# Substitutions in a nanobody designed against a DUF1905 domain-containing protein

The target was a DUF1905 domain-containing protein from Actinomycetes, possibly a single domain of it.

Target sequence: MEEKKFTAKLETTADDGAWTYITWPESAEFFGTRKSVKVAGTIDGQEFKTSFLPMGGGVHMLPVKAAILSAIDKKAGDTVEVHLKERL

Starting nanobody, numbered sequentially rather than by an antibody scheme: QVQLVETGGGLVQPGGSLKLSCAASGSIFRVLIMGWYRQAPGKQRELVATMTMSGLIESEDSVKGRFTISRDNAKNTVYLQMNSLKPEDTAVYYCNAAIFRRRLRSYWGQGTQVTVSS

Computed backbone of the complex, before any changes:
């Protein structure tokens, strides 16, 4: 997989804020699939290894762990830089 | 209208085991993440374990090696096998699911009590 950088806004679940995540509208085209894609990369320089989960319509979401949010001191509404390094 | 129904709680002795189940039903397009949280009296609710639809698991360090999460995606059901239970595991255990319909929403069950006591 070629490396990719993009910016995304941190979003949260509307009713309870239990999940913080990002969406990537071009994801299915980039990955060539509408299935889950396991990746490694960074969010604002913080390393992660998780899966883009398909939401439908060619869009995936990526859940962002509380530890990452704390390390970068950001919350829903803030913008982050995502650097995808490797498809696993 | 989505419902989460938990079962499997109860009273056990230290060292014992319990298996929790949680089934999601209703108008569901896609269940992206399911998992378990717990809340002991006087404490904040904490993550225990979650599993994505692709099988990626996250769990709290204090339960690793003792608790195992699994999913049956065809039934929209998540399980928590709890082994080597300790008094510190006493809490109400809540099922949570991140479910997409028109947008991503989080849903909670009503909780099931787990008590570990001699």
């Amino acid at each position: 997989m070629e490396e990719k950088k993009f910016t995304a806004k941190l979003e949260t679940t509307a009713d309870d804020g239990a999940w913080t995540y990002i969406t990537w509208p071009e994801s299915a085209e980039f990955f060539g699939t509408r299935k889950s894609v396991k990746v490694a990369g960074t969010i604002d320089g913080q390393e992660f290894k998780t899966s883009f989960l398909p939401m439908g319509g060619g869009v995936h979401m990526l859940p962002v762990k509380a530890a990452i949010l704390s390390a970068i001191d950001k919350k829903a509404g803030d913008t982050v830089e995502v650097h995808l390094k490797e498809r696993l | 209208q989505v419902q989460l129904v938990e079962t499997g709680g109860g009273l056990v002795q230290p060292g014992g085991s319990l298996k929790l189940s949680c089934a999601a039903s209703g108008s569901i397009f896609r269940v992206l993440i399911m998992g378990w949280y717990r809340q002991a009296p006087g404490k904040q609710r904490e993550l225990v374990a979650t599993m994505t639809m692709s099988g990626l698991i996250e769990s709290e360090d204090s339960v690793k090696g003792r608790f195992t999460i699994s999913r049956d995606n065809a039934k929209n059901t998540v399980y928590l096998q709890m082994n080597s239970l300790k008094p510190e595991d006493t809490a109400v255990y809540y099922c949570n699911a991140a479910i997409f319909r028109r947008r991503l929403r989080s849903y909670w069950g009503q909780g099931t009590q787990v008590t570990v006591s001699s």

All structures and binding effects were computed rather than measured, and they may be mistaken.

## S106L

In CDR3 of the binder, Ser106 lay against the target's Thr13 and hydrogen-bonded to Asp16. The predicted effect of S106L was reduced engagement relative to the starting design, which was retained. No reliable binding pose emerged, but leucine has no hydroxyl and probably left the Asp16 carboxylate short of a partner.

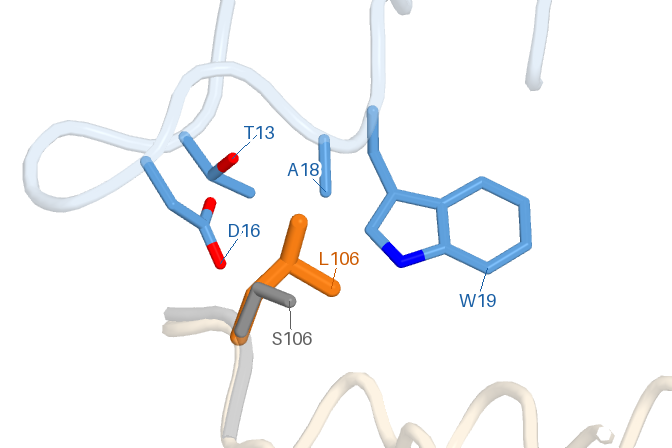
S106L is overlaid on the earlier pose near target Thr13, Asp16, Ala18 and Trp19, with the old side chain gray, the new one orange and target residues blue. Here and below, any dashes link polar atoms that lie close in one sampled model; only those that persist from model to model count as bonds in the text.

## T52D

Thr52, in CDR2, rested on the target's Leu53. After T52D, the binder showed a predicted gain in affinity, and this became the best design so far. Aspartate kept the Leu53 contact and added a hydrogen bond to target Ser51, whose hydroxyl is a natural partner for a short carboxylate. That bond probably explained the gain.

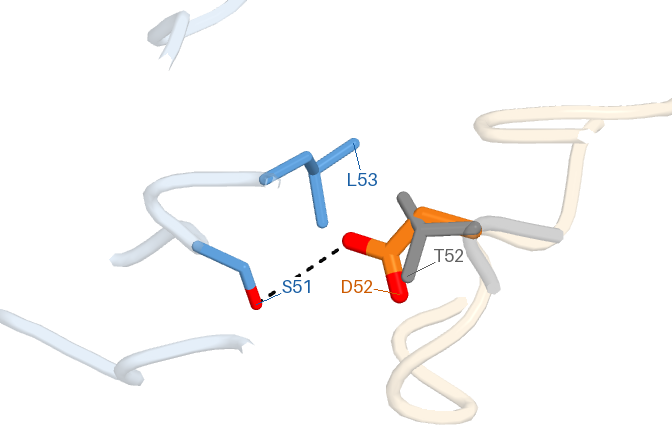
T52D is shown with target Ser51 and Leu53.

## R30I

Arg30, in CDR1, hydrogen-bonded to the backbone of target Pro54. As a result of R30I, predicted affinity was neither appreciably gained nor lost, and arginine was kept. Isoleucine only grazed Pro54, and the binder's Trp108 lost its contact with target Ala18. The arginine's hydrogen bond apparently contributed little.

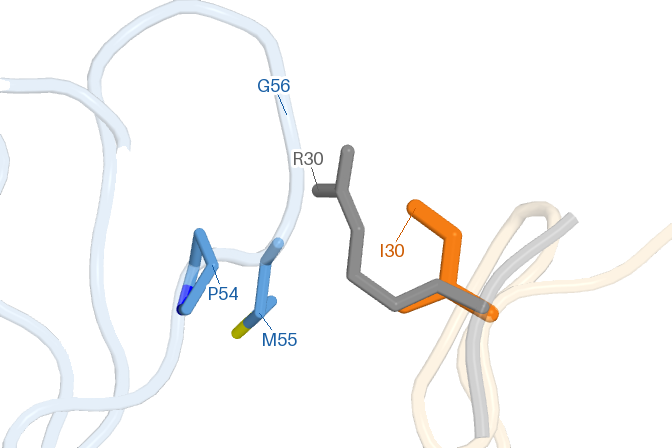
R30I is shown with target Pro54, Met55 and Gly56.

## S54L

Ser54, in CDR2, formed a hydrogen bond with the target's Ser51. It seemed from the prediction that S54L left affinity lower than in the best design so far, and it was dropped. Leucine lay against target Ser36, Val37 and Lys38 instead. These contacts brought no net benefit, perhaps because the site accommodated a large side chain poorly.

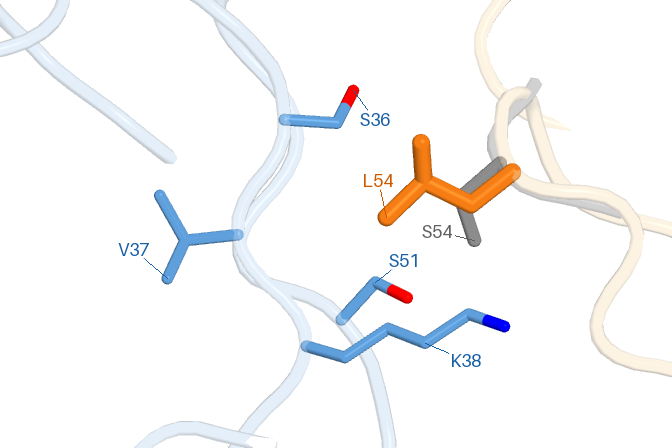
S54L is shown with target Ser36, Val37, Lys38 and Ser51.

## L56M

Leu56, also in CDR2, sat against the target's Thr50. With L56M, modelled engagement improved on the best design so far, and the substitution was carried forward alongside T52D. Methionine retained Thr50 and also reached target Lys38 and Lys49. Its long, unbranched side chain was probably better able to follow the strand surface, where the hydrocarbon stems of lysines can offer nonpolar contact.

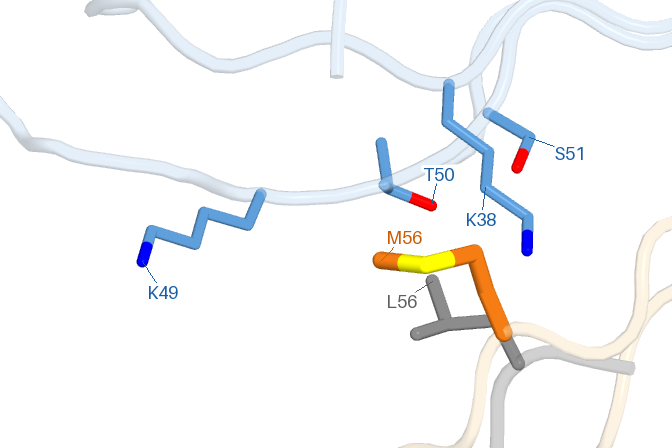
L56M is shown with target Lys38, Lys49, Thr50 and Ser51.

## R30Y

The binder's Arg30 still donated its hydrogen bond to the backbone of target Pro54. After R30Y, predicted affinity was roughly at parity with the best design so far, which stayed in place. Tyrosine merely brushed target Pro54, Met55 and Gly56, suggesting that the ring found no useful packing surface there.

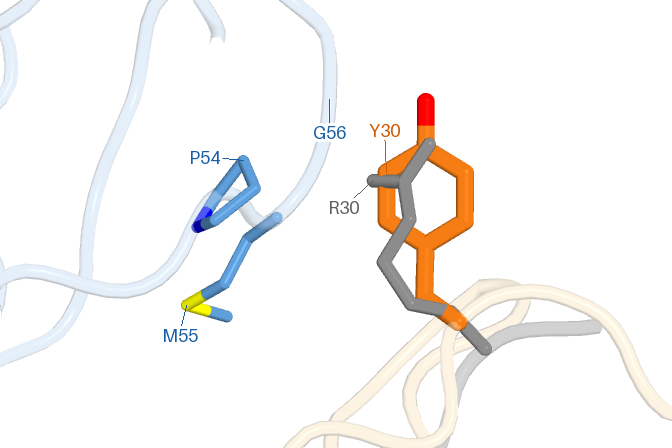
R30Y is shown with target Pro54, Met55 and Gly56.

## R30I in the Met56 background

Isoleucine again replaced Arg30, the binder's hydrogen-bond donor to target Pro54, now with L56M present. The result was essentially no gain or loss in computed affinity, and arginine remained. Isoleucine once more made only glancing contact with Pro54. Since charged, aliphatic and aromatic residues fared alike, this position appeared to be peripheral.

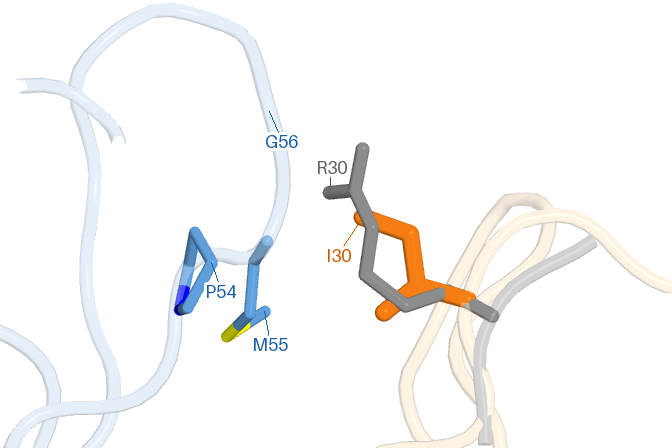
R30I is shown in this background with target Pro54, Met55 and Gly56.

## L104G

Leu104, in CDR3, lay against the target's Thr13 and Tyr21. L104G appeared to leave predicted affinity below that of the best design so far and was not kept. The glycine backbone hydrogen-bonded to the backbone of target Ala14 and to Tyr21. The binder's Phe100 picked up target Thr13, Tyr21 and Met61, while its Ser106 lost Thr13. This rearrangement probably could not make up for the missing nonpolar side chain and the greater flexibility of glycine.

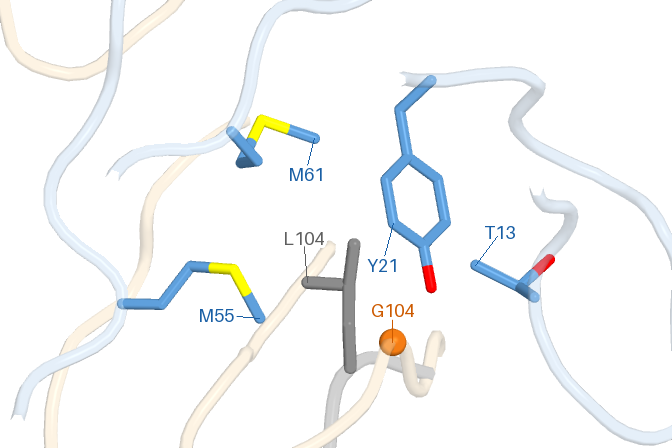
L104G is shown with target Thr13, Tyr21, Met55 and Met61.

## T50M and N96Y

The binder's Thr50, in CDR2, rested on target Trp19, and its Asn96, in CDR3, hydrogen-bonded to the same residue. Together, T50M and N96Y greatly reduced predicted engagement relative to the best design so far, and both were discarded. Neither new residue could be placed with confidence. The larger side chains may have crowded Trp19, and the asparagine's hydrogen-bonding amide was gone, but the loss could not be assigned to either substitution.

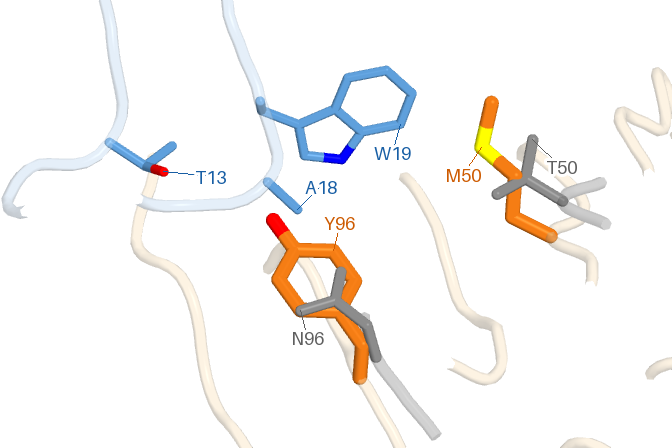
T50M and N96Y are shown with target Thr13, Ala18 and Trp19.

## S106R

The binder's Ser106 still contacted target Thr13 and hydrogen-bonded to Asp16. After S106R, the binder showed a predicted loss in affinity against the best design so far, so serine stayed. Despite its positive charge, arginine did not pair with Asp16. It instead hydrogen-bonded to the backbone of target Ala18 and lay on Trp19. Taken with S106L, this suggested that the site needed a short polar group within reach of the aspartate.

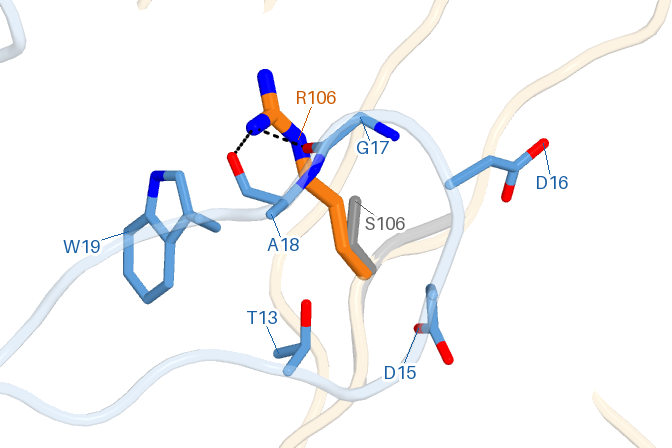
S106R is shown with target Thr13, Asp15, Asp16, Gly17, Ala18 and Trp19.

## L104F

Phenylalanine replaced the binder's Leu104, which touched target Thr13 and Tyr21. As a result, some predicted affinity was lost relative to the best design so far, and leucine was retained. The ring kept both partners and added target Trp19 and Met61, so the contacts alone did not explain the outcome. As glycine had also fared worse, a medium-sized aliphatic side chain may simply have fitted best.

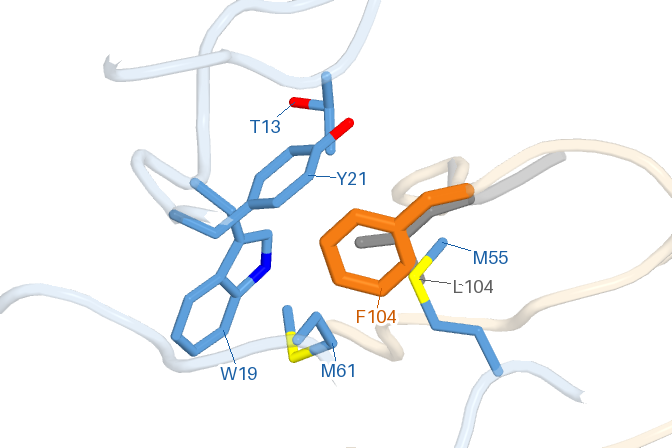
L104F is shown with target Thr13, Trp19, Tyr21, Met55 and Met61.

## L32N

Leu32, in CDR1, nestled against the target's Leu53 and Met61. The prediction indicated that L32N left affinity far below that of the best design so far, and it was set aside. No dependable pose was obtained. Asparagine is close to leucine in size, so the likely cause was polarity: an amide gives up water at a cost that these nonpolar neighbors could not repay.

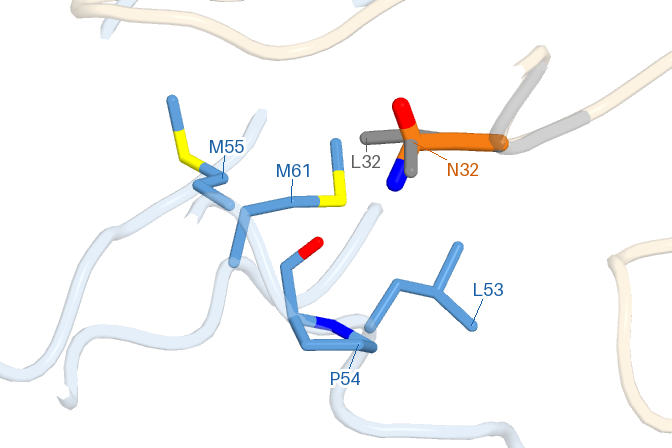
L32N is overlaid on the earlier pose with target Leu53, Pro54, Met55 and Met61.

## M53L and S54Q

In CDR2, Met53 lay on target Leu53 and Pro54, while Ser54 touched target Lys38 and hydrogen-bonded to Ser51. The modelled effect of M53L with S54Q was sharply reduced engagement relative to the best design so far, and neither was kept. The new leucine only skimmed target Ser36, the glutamine lay against that same residue, and the binder's Arg30 lost its bond to Pro54. The loop seemed to have shifted away from its former partners, although either substitution could have been responsible.

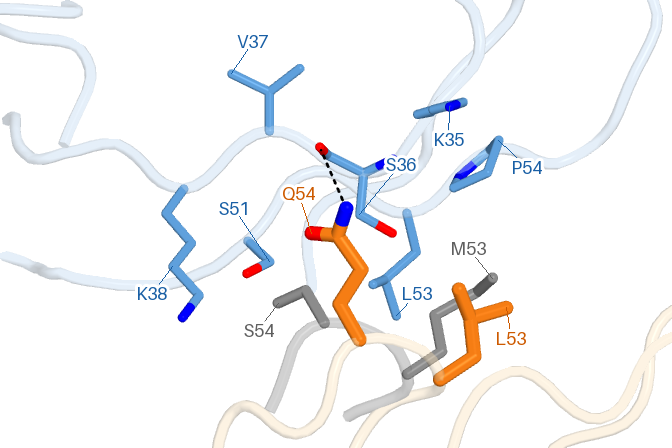
M53L and S54Q are shown with target Lys35, Ser36, Val37, Lys38, Ser51, Leu53 and Pro54.

## I33V and D52G

Ile33, in CDR1, contacted target Trp19, Leu53 and Pro63, while Asp52, in CDR2, hydrogen-bonded to target Ser51 and also touched Leu53. After I33V and D52G, the binder showed a large predicted loss in affinity, and the best design so far stood. The pose was too uncertain to interpret. Both substitutions removed atoms beside target Leu53, and glycine could not supply the side-chain bond to Ser51, but their separate costs were unknown.

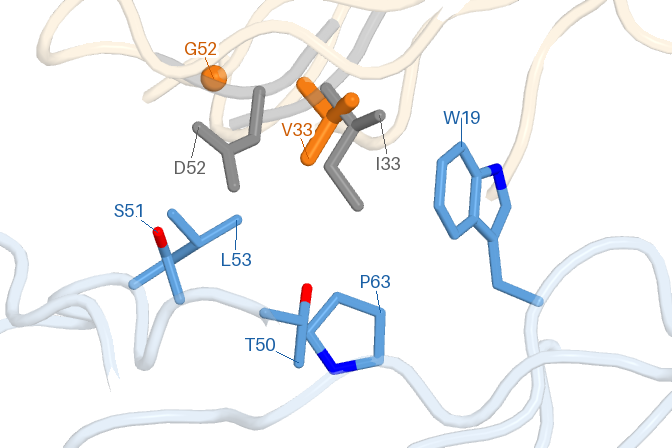
I33V and D52G are shown with target Trp19, Thr50, Ser51, Leu53 and Pro63.

## A98L

Ala98, in CDR3, touched the target's Trp19. As a result of A98L, predicted affinity was gained, and the substitution joined T52D and L56M in the best design so far. Leucine also lay on Trp19, while the binder's Leu104 left target Thr13 and picked up Met55 and Met61. The gain probably came from fuller coverage of the indole ring, from this nonpolar repacking of CDR3, or from both.

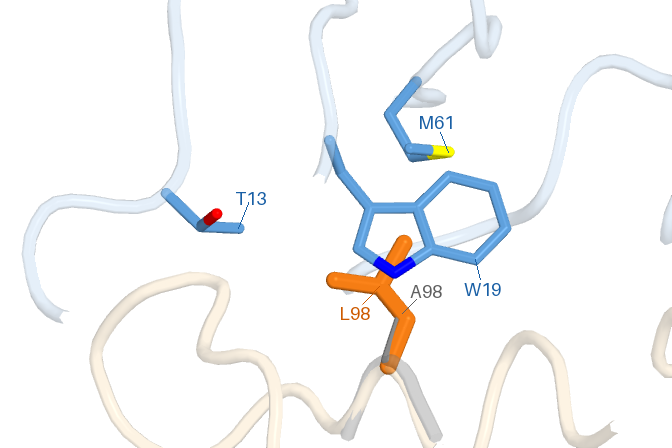
A98L is shown with target Thr13, Trp19 and Met61.

## F29G and S54A

Phe29, in CDR1, made only slight contact with target Met55, and Ser54, in CDR2, touched target Lys38 and hydrogen-bonded to Ser51. It seemed that F29G and S54A together left predicted affinity higher than in the best design so far, and both were carried forward.

Gly29 had no persistent target contact. Ala54 lost the Ser51 bond but stayed against Lys38 and hydrogen-bonded to it through the binder's backbone, while the binder's Trp108 packed against target Ala18. Neither substitution could be credited alone. Given the leucine and glutamine designs, however, small size appeared to matter more than a hydroxyl at position 54.

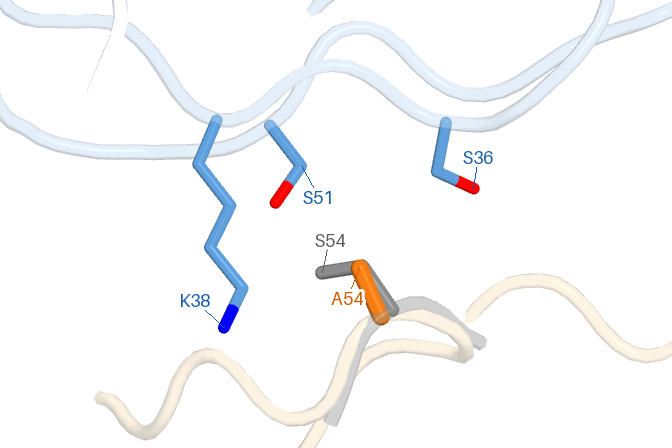
S54A is shown with target Ser36, Lys38 and Ser51.

## M56Q

The binder's Met56 spanned target Lys38, Lys49 and Thr50. With M56Q, computed engagement was reduced relative to the best design so far, and methionine was kept. Glutamine hydrogen-bonded to target Thr50 and Ser51 but gave up the lysine contacts. The binder's Asp52 lost its own bond to Ser51, its Leu32 left target Leu53, and its Arg30 shifted its packing from target Pro54 to Met55. The amide may have competed with Asp52 while sacrificing useful nonpolar contact.

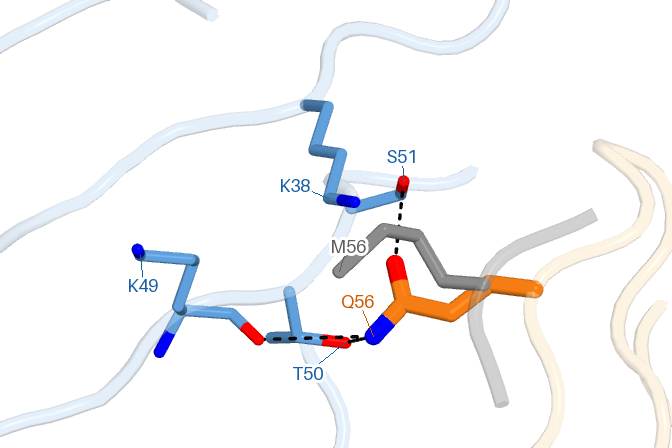
M56Q is shown with target Lys38, Lys49, Thr50 and Ser51.

## The final design

The best design overall carried F29G, T52D, S54A, L56M and A98L. It was predicted to bind far better than the starting nanobody, and its interface was modelled with confidence.

Final sequence: QVQLVETGGGLVQPGGSLKLSCAASGSIGRVLIMGWYRQAPGKQRELVATMDMAGMIESEDSVKGRFTISRDNAKNTVYLQMNSLKPEDTAVYYCNALIFRRRLRSYWGQGTQVTVSS

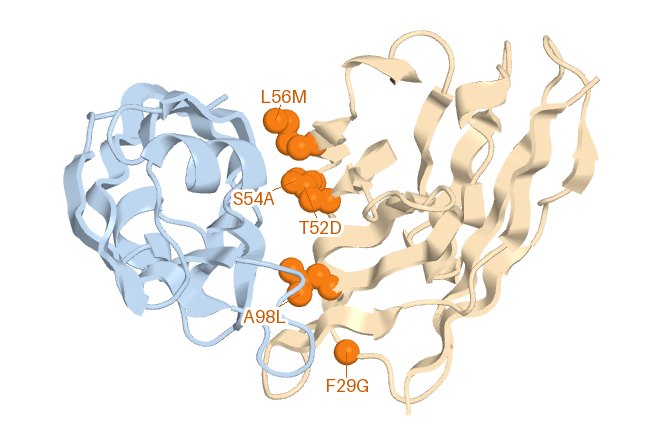
The final complex is shown with the target pale blue, the binder pale orange and side chains that differ from the start as orange spheres.

## What the target wants from a binder

The predictions favored nonpolar coverage of target Trp19, Tyr21, Leu53, Pro54, Met55, Met61 and Pro63. The binder's Leu32, Ile33, Met53, Leu98, Phe100 and Leu104 provided it. Single substitutions supported leucine at positions 32, 98 and 104, whereas the evidence for Ile33 and Met53 came from paired changes, and Phe100 was never varied.

Along the target's strands, the models preferred aspartate at binder position 52 to bond with Ser51, a small residue at 54 beside Lys38, and methionine at 56 across Lys38, Lys49 and Thr50. At the target's acidic loop, they preferred a short hydrogen-bond donor, serine, at binder position 106 facing Asp16. Other polar contacts in the final model joined the binder's Asn96 to Trp19, Trp108 to Asp16, Arg103 and Arg105 to Asp15, and Glu58 to Lys65, although none was tested in isolation. Binder position 30 tolerated quite different side chains.

The predictions argued against amides at binder positions 32 and 56, bulky residues at 54 and 106, and glycine or phenylalanine at 104. They also disfavored enlarging positions 50 and 96 together, or trimming 33 and 52 together. New contacts did not reliably raise predicted affinity, particularly when they displaced existing ones.